Substitutions in an antibody Fv against a glyoxalase-like domain-containing protein

The target is a glyoxalase-like domain-containing protein: MHRSRIGVVLIDHPDASYDASAAFWAGARGGARRSSEAPGAEPYESLDRLPGEVMLELQRTGAGTPPRVHLDIETDDVEAEVARVTALGATVHERREGYVILADPGGLLFCVVPVQTGDAFAQHATTWE

The starting Fv, numbered sequentially along each chain, is: VH: QVQLQESGPGLVKPSETLSLTCTVSGFSVSDHPWHWVRQAPGKGLEWLGVIYILGVTKYNTPFTSRLTISVDTSKNQFSLKLSSVTAADTAVYYCARGRSTYLDHWGQGTLVTVSS VL: EIVLTQSPDFQSVTPKEKVTITCRASQSVSKELHWYQQKPDQSPKLLIKHASKLVSGIPSRFSGSGSGTDFTLTINSLEAEDAATYYCQQQTTGLKTFGQGTKLEIK

Co-folded model of the target and the binder:
């Protein structure tokens, strides 16, 4: 028995386009970027959460990588969730420390990660047997 | 205790369809992905295909035109059909349960001989 | 298509000695490389999952290591019952493949 949900939507941009895109998406949601994502900027920054307390994150990716969107499934048991999604037809792309990158049956990459949303996870996650 | 038991004819004529059934005990056939693997005499293991819990199948490339894997939930069974067999299809056939990217439970295997 | 190549194909071994079997993948499989033991006239049995995780009930003399393309199965103090054929197996694209097998015989 374990729990999971889609808990994070990530907007990925390489460094060259990251700052402009972060400002754009904050504005697209009717706000302003939390200032000044200065130098030494973290690899991630958050925008206001989506309905259901789903995180919306910008991720700074490596030079030359294309902009993209990916989803994270958050879970209290990474290996149980990997077993569940692979039973649905996912494949493992890469196993990292503490999380796994997978592909759906069509090749779309997504991640299975530990709990990211704090108390919102307990409120919104599905329990699997 | 999970148990998998292959059953079906041990002899099949060339050009006909090889048909096998795996009876599952201890789990619902609907809750796991199920695989077929074969082993020609004196040879290594060859993965044939899988059926996932939502009914999607994936077959190893040489078998895509000849292989069908299906599930019968009322009997708690899954099955294999391999059409147009030749002597090269003579092998021990195993059913197996998938978990993550490995196979954690295997049947005992059943020899199928393709011969006139 | 990912090809797994095992070495050696066969080996005659002495009890109590350390045995090393290798599996090389034609491209990276991350840690999705698993090891099976097949004794004569028996079904395969899972020994090691995810390159290095020993399956419950398998003796601790068995261990595995590696990531990416190069993997090793080690039997640290061989016992007579370890006479078997050993297979590595991967899945990274939905298609599973097995290595050709390594047969161990006890001397």
């Amino acid at each position: 028995m374990h729990r999971s949900r889609i808990g994070v939507v990530l907007i990925d941009h390489p460094d060259a386009s990251y700052d402009a895109s972060a400002a754009f998406w904050a504005g697209a949601r009717g706000g302003a970027r939390r200032s000044s994502e200065a130098p030494g900027a973290e690899p991630y920054e958050s925008l206001d959460r989506l309905p259901g307390e789903v995180m919306l994150e910008l991720q700074r990716t490596g030079a030359g990588t294309p902009p993209r969107v990916h989803l994270d499934i958050e879970t209290d048991d990474v290996e149980a969730e990997v077993a569940r999604v692979t039973a649905l037809g996912a494949t493992v792309h890469e196993r990292r420390e503490g999380y796994v990158i997978l592909a759906d049956p069509g090749g779309l990459l997504f991640c299975v990660v530990p709990v990211q949303t704090g108390d919102a996870f307990a409120q919104h996650a599905t329990t699997w047997e | 205790q999970v148990q998998l038991q292959e059953s079906g004819p041990g002899l099949v004529k060339p050009s006909e369809t090889l048909s096998l059934t795996c009876t599952v005990s201890g789990f619902s056939v609907s809750d796991h992905p199920w695989h077929w693997v074969r082993q020609a005499p004196g040879k290594g293991l060859e993965w044939l295909g899988v059926i996932y819990i939502l009914g999607v199948t994936k077959y190893n490339t040489p078998f895509t035109s000849r292989l069908t894997i299906s599930v019968d939930t009322s009997k708690n069974q899954f099955s294999l059909k391999l059409s147009s067999v030749t002597a090269a299809d003579t092998a021990v056939y195993y059913c197996a349960r998938g978990r993550s990217t490995y196979l954690d439970h295997w049947g005992q295997g059943t020899l199928v001989t393709v011969s006139s | 298509e990912i090809v797994l190549t095992q070495s050696p194909d066969f080996q005659s071994v002495t009890p109590k000695e350390k045995v090393t079997i290798t599996c090389r993948a034609s491209q990276s499989v991350s840690k999705e490389l698993h090891w099976y033991q097949q004794k004569p006239d028996q079904s395969p049995k899972l020994l090691i999952k995810h390159a290095s995780k020993l399956v419950s009930g398998i003796p601790s003399r068995f261990s595995g290591s590696g990531s990416g393309t190069d993997f090793t199965l080690t039997i640290n103090s061989l016992e007579a019952e370890d006479a078997a054929t050993y297979y590595c197996q991967q899945q990274t694209t939905g298609l599973k493949t097995f290595g050709q097998g390594t047969k161990l015989e006890i001397k």

All structures and binding effects here are computed, not measured, and may be mistaken.

The first trial is VL E32Y. In the starting design, which serves as the template, VL Glu32 rests against target Val92 and forms a salt bridge with target Arg95. In simulations of the complex, the variant is predicted to bind far less favorably than the template. It cannot be placed reliably, probably because tyrosine gives up the negative charge that pairs with the arginine.

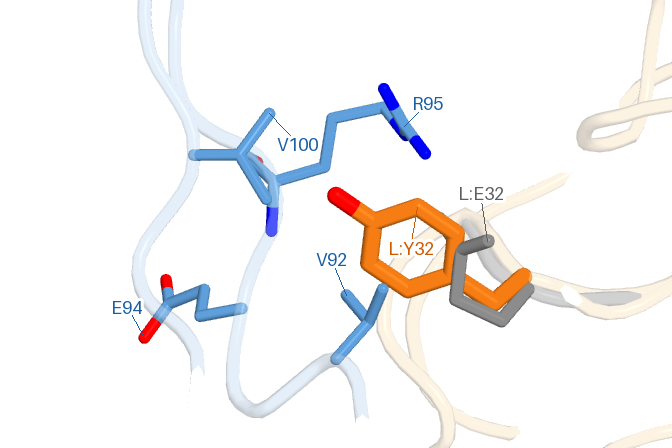
VL E32Y is overlaid on the template pose near target Val92, Glu94 and Arg95, with the old side chain gray, the new one orange and target residues blue. Dashes in these pictures mark polar contacts in a single prediction; the text counts only contacts that most of the models share.

VL T92R replaces a threonine that grazes target Thr91 and Val92. By prediction, it neither helps nor hurts binding, and the template stays. The arginine brushes target His93 instead, while VL Lys31 gains contact with target Arg95. This position seems too loosely engaged for the exchange to matter.

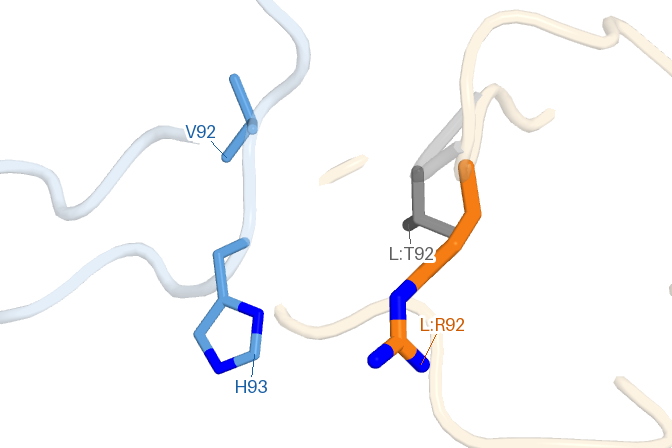
VL T92R is shown with target Val92 and His93.

VH Y52R changes a tyrosine lying against target Ala87, Leu88 and Gly89, where a helix runs into a loop. The substitution is a large predicted loss for binding. No dependable pose emerges, and a flexible, charged side chain is probably a poor replacement for a ring on this uncharged surface.

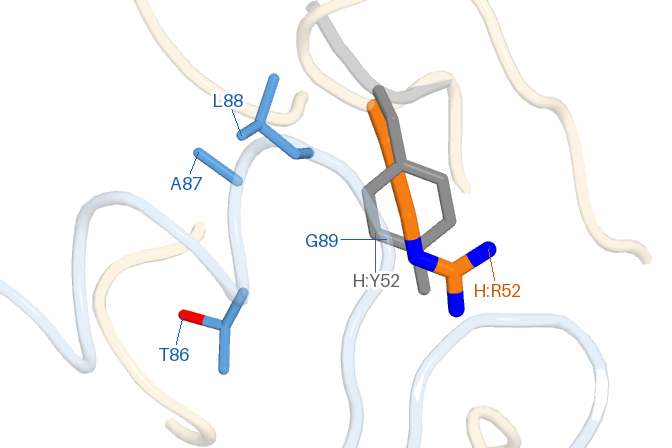
VH Y52R is overlaid on the template pose beside target Ala87, Leu88 and Gly89.

VH L54Y alters a leucine that contacts target Leu88. The variant shows poorer modelled binding. Its placement is uncertain, but the longer, more rigid tyrosine may be unable to reproduce the fit of leucine against leucine.

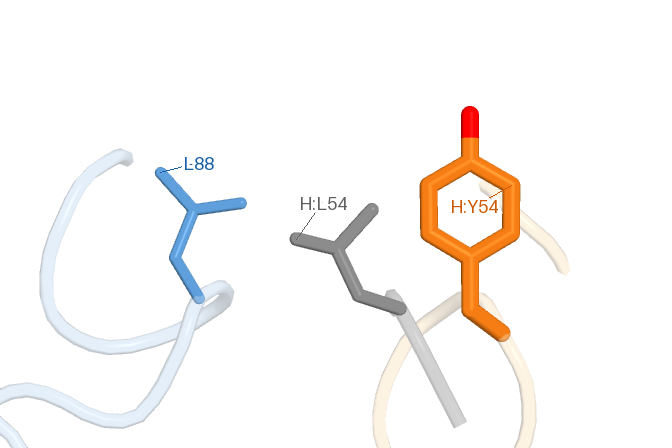
VH L54Y is overlaid on the template pose next to target Leu88.

VH V56L lengthens a CDR-H2 valine that has no consistent contact with the target. This variant is predicted to bind more favorably than the template and takes its place. VH Leu56 reaches Pro105 in a target loop. The extra carbon probably lets it bury nonpolar surface that valine is too short to cover.

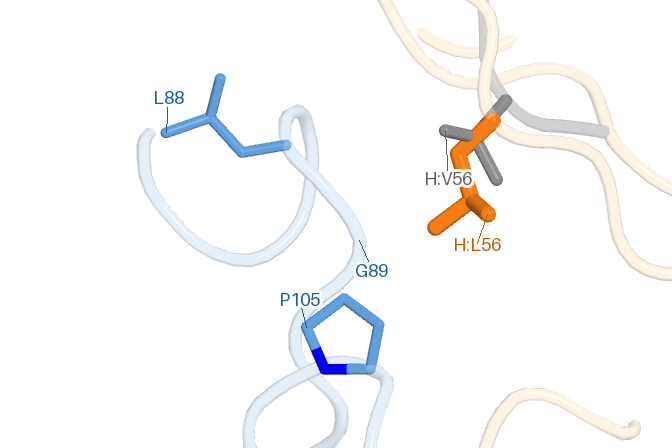
VH V56L is shown with target Leu88, Gly89 and Pro105.

VH I53S replaces an isoleucine that sits against target Ala87 and Leu88 and shares a backbone-to-backbone hydrogen bond with that alanine. It is computed to hurt binding severely. The variant has no trustworthy pose. Serine could in principle make the same backbone bond, so the loss suggests that the hydrophobic side chain is needed to seat this loop on the helix.

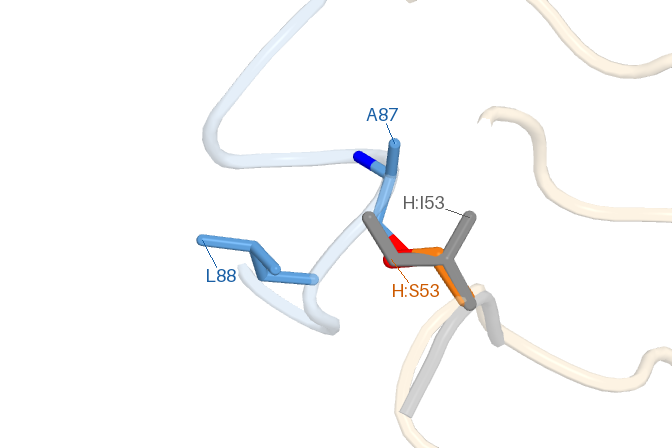
VH I53S is shown with target Ala87 and Leu88.

VL T93D puts an acid in place of a CDR-L3 threonine that lightly touches target Thr91. It is a predicted gain for binding and joins VH V56L in the template. The aspartate still only skims that residue, but VL Lys31 now lies against target Arg95. That contact also appears with VL T92R, without benefit, so it does not explain the gain by itself. A change in local charge or loop shape may contribute.

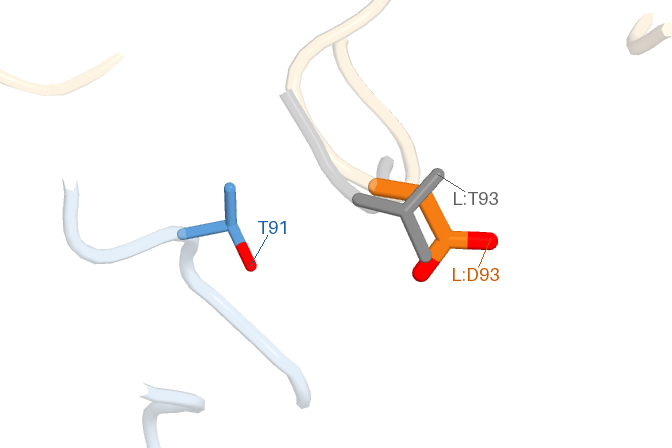
VL T93D is shown with target Thr91.

VH P33N changes the CDR-H1 proline that rests on target Ala87. The variant shows much poorer computed binding. Its contacts cannot be assigned with confidence. Asparagine is more polar and leaves the backbone freer, so it may both spoil a small nonpolar contact and loosen the loop.

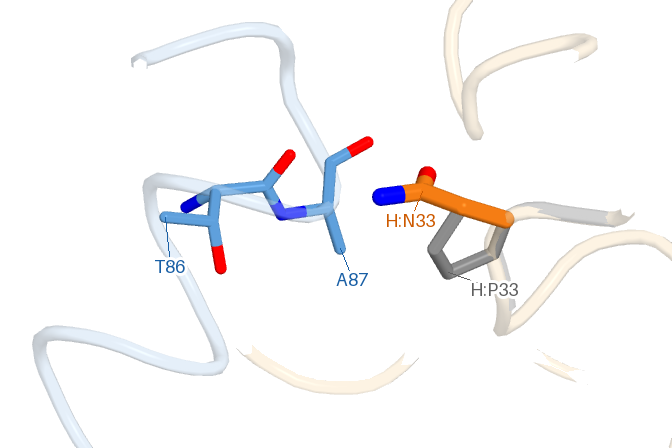
VH P33N is overlaid on the template pose beside target Thr86 and Ala87.

VL S30W replaces a serine that contacts target Glu94 and hydrogen-bonds to the backbone of target Arg95. From the simulations, the variant is expected to bind less favorably than the template. Tryptophan lies against target His93 and Glu94, but the hydrogen bond is gone. VL Lys31 and His50 also lose their packing against target Arg95, while VL Glu32 gains some. The ring's contacts apparently do not repay the lost bond and the rearrangement around the arginine.

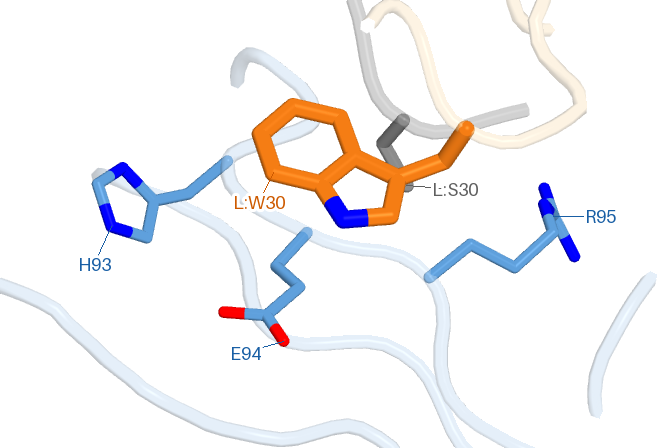
VL S30W is shown with target His93, Glu94 and Arg95.

VH S100K alters a CDR-H3 serine in glancing contact with target Val82, Ala83, Thr86 and Arg95. It is predicted to hurt binding greatly, and no reliable pose is found. Those light contacts may mark a confined space, where lysine would crowd the helix and bring positive charge close to the target arginine.

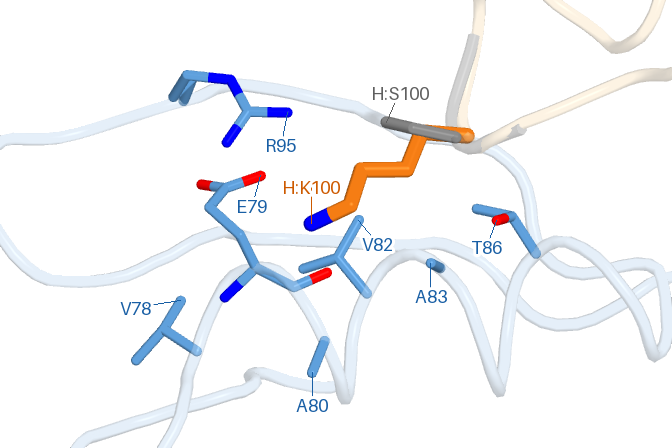
VH S100K is overlaid on the template pose among target Glu79, Val82, Ala83, Thr86 and Arg95.

VL E32L returns to the glutamate that touches target Val92 and pairs with target Arg95. It is a large loss for modelled binding, leaving the placement unresolved. Leucine might suit the valine, but it cannot form a salt bridge. Since aromatic and aliphatic replacements fare alike, the missing carboxylate is the likeliest common cause.

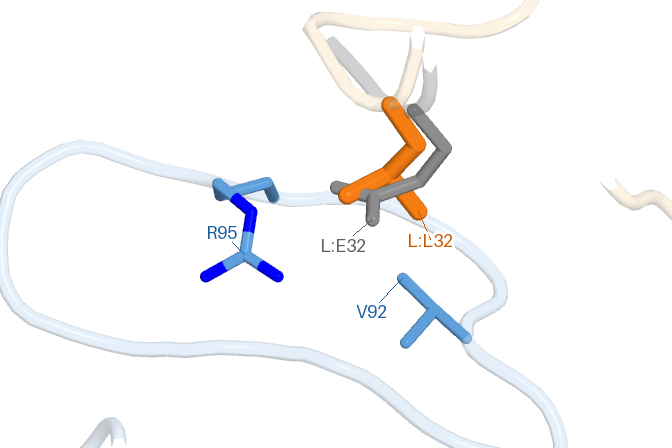
VL E32L is overlaid on the template pose near target Val92 and Arg95.

VL S30R again changes the serine that meets target Glu94 and bonds to the backbone of target Arg95. The variant shows far poorer predicted binding and has no well-defined pose. Although target Glu94 offers an opposite charge, arginine is probably too long to replace the short hydrogen bond, and target Arg95 may repel it.

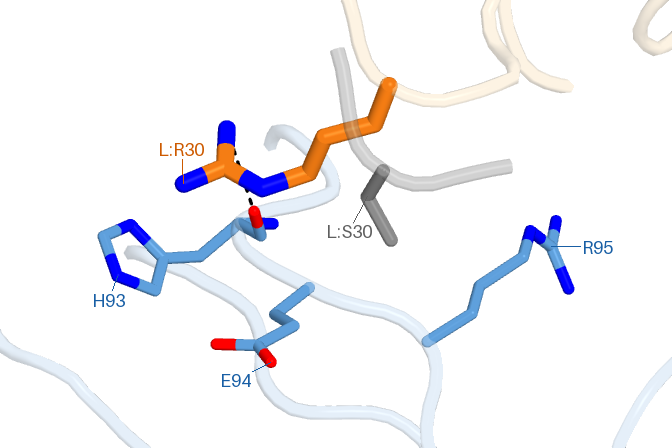
VL S30R is shown with target His93, Glu94 and Arg95.

VL S30G removes the side chain of the same serine, beside target Glu94 and Arg95. The variant is predicted to bind less favorably than the template. Glycine keeps no lasting contact with the target, and VL Lys31 and His50 no longer pack against target Arg95. Bulk alone therefore cannot explain the results at this position. All the replacements lack the serine hydroxyl, whose hydrogen bond likely holds the loop against the strand.

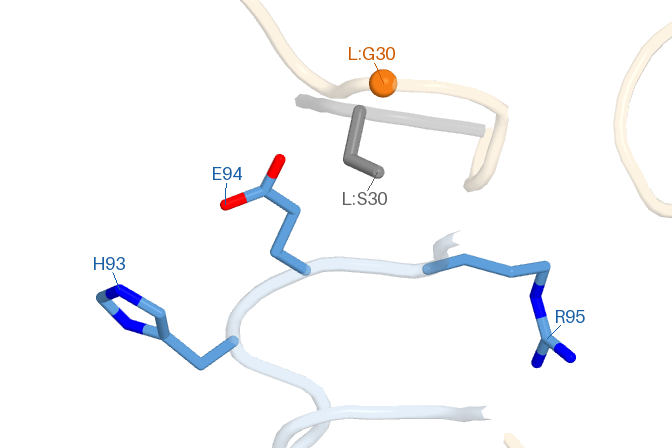
VL S30G is shown with target His93, Glu94 and Arg95.

VH Y52F removes the hydroxyl from a tyrosine that, in the current template, contacts target Ala87 and Gly89. Computed binding is neither helped nor hurt, so tyrosine stays. Phenylalanine keeps the same contacts. Taken with VH Y52R, this suggests that the ring does the work and the hydroxyl is dispensable.

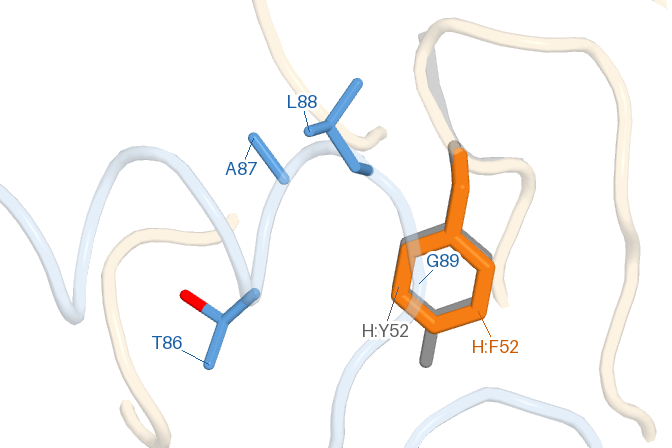
VH Y52F is shown with target Thr86, Ala87, Leu88 and Gly89.

VL Q91L replaces a glutamine that only brushes target Thr91 and Val92. It is a large predicted loss for binding. Leucine retains a faint contact with target Val92, and so small a change in contacts does not account for the result. The glutamine amide may have a polar role, at the target strand or within the Fv, that leucine cannot fill.

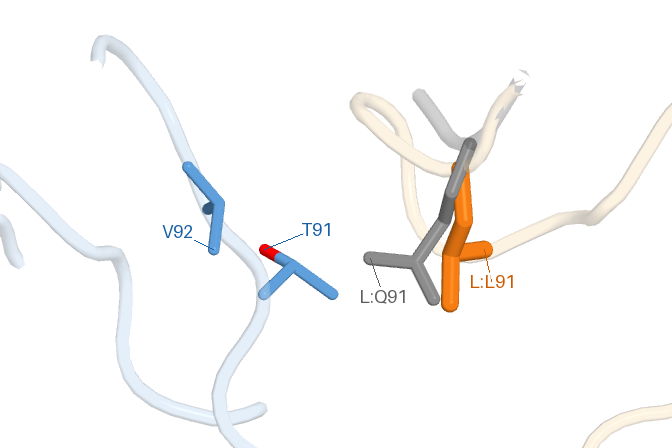
VL Q91L is shown with target Thr91 and Val92.

VH D31K reverses the charge of a CDR-H1 aspartate that makes no persistent target contact. The variant shows better predicted binding and becomes the template. Lysine makes no persistent contact either, so direct contacts offer no explanation. Longer-range attraction to acidic target residues is one possibility.

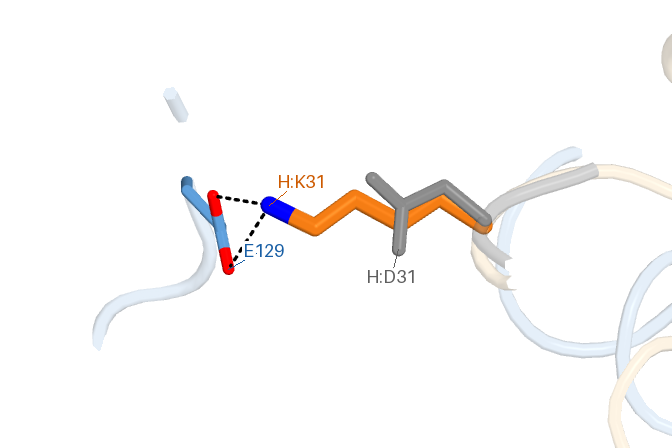
VH D31K is shown with target Glu129.

The best design of the series carries VH D31K+V56L and VL T93D, and is predicted to bind far better than the start: VH: QVQLQESGPGLVKPSETLSLTCTVSGFSVSKHPWHWVRQAPGKGLEWLGVIYILGLTKYNTPFTSRLTISVDTSKNQFSLKLSSVTAADTAVYYCARGRSTYLDHWGQGTLVTVSS VL: EIVLTQSPDFQSVTPKEKVTITCRASQSVSKELHWYQQKPDQSPKLLIKHASKLVSGIPSRFSGSGSGTDFTLTINSLEAEDAATYYCQQQTDGLKTFGQGTKLEIK

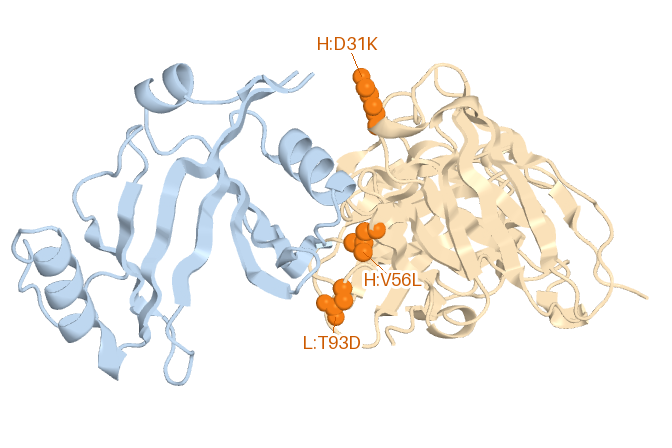
The whole final complex is shown with the target pale blue, the Fv pale orange and the side chains of VH D31K+V56L and VL T93D as orange spheres.

The final interface is modelled with confidence, and the predictions favor a binder that covers the target helix with mostly nonpolar side chains and meets the nearby strand with polar ones. On the helix, VH Pro33, Tyr52, Ile53 and Leu54 cover the patch from target Ala87 to Gly89, with VH Ile53 adding a backbone hydrogen bond. VH Arg99 rests on target Ala83, and VH Leu56 extends the surface to target Pro105. The preferred side chains are proline at VH 33, tyrosine or phenylalanine at VH 52, isoleucine at VH 53, and leucine at VH 54 and 56.

Along the strand, the predictions favor an acid at VL 32 to pair with target Arg95 and serine at VL 30 to bond to its backbone. VL Lys31 and His50 lie against that arginine, and the histidine also hydrogen-bonds to it. VH Thr101 contacts target Val92, whose backbone forms a hydrogen bond with VL Gln91 in the final model, a plausible reason to keep that amide. Lysine at VH 31 and aspartate at VL 93 are also favored, for less certain reasons.

The predictions argue against putting polar or charged residues in place of VH Pro33, Tyr52 or Ile53, enlarging VH Leu54 or Ser100, and removing the polar groups of VL Ser30, Glu32 or Gln91. Light contact does not mean a position is free to change: VL Thr92 tolerates arginine, whereas the substitutions at VH Ser100 and VL Gln91 bring large predicted losses.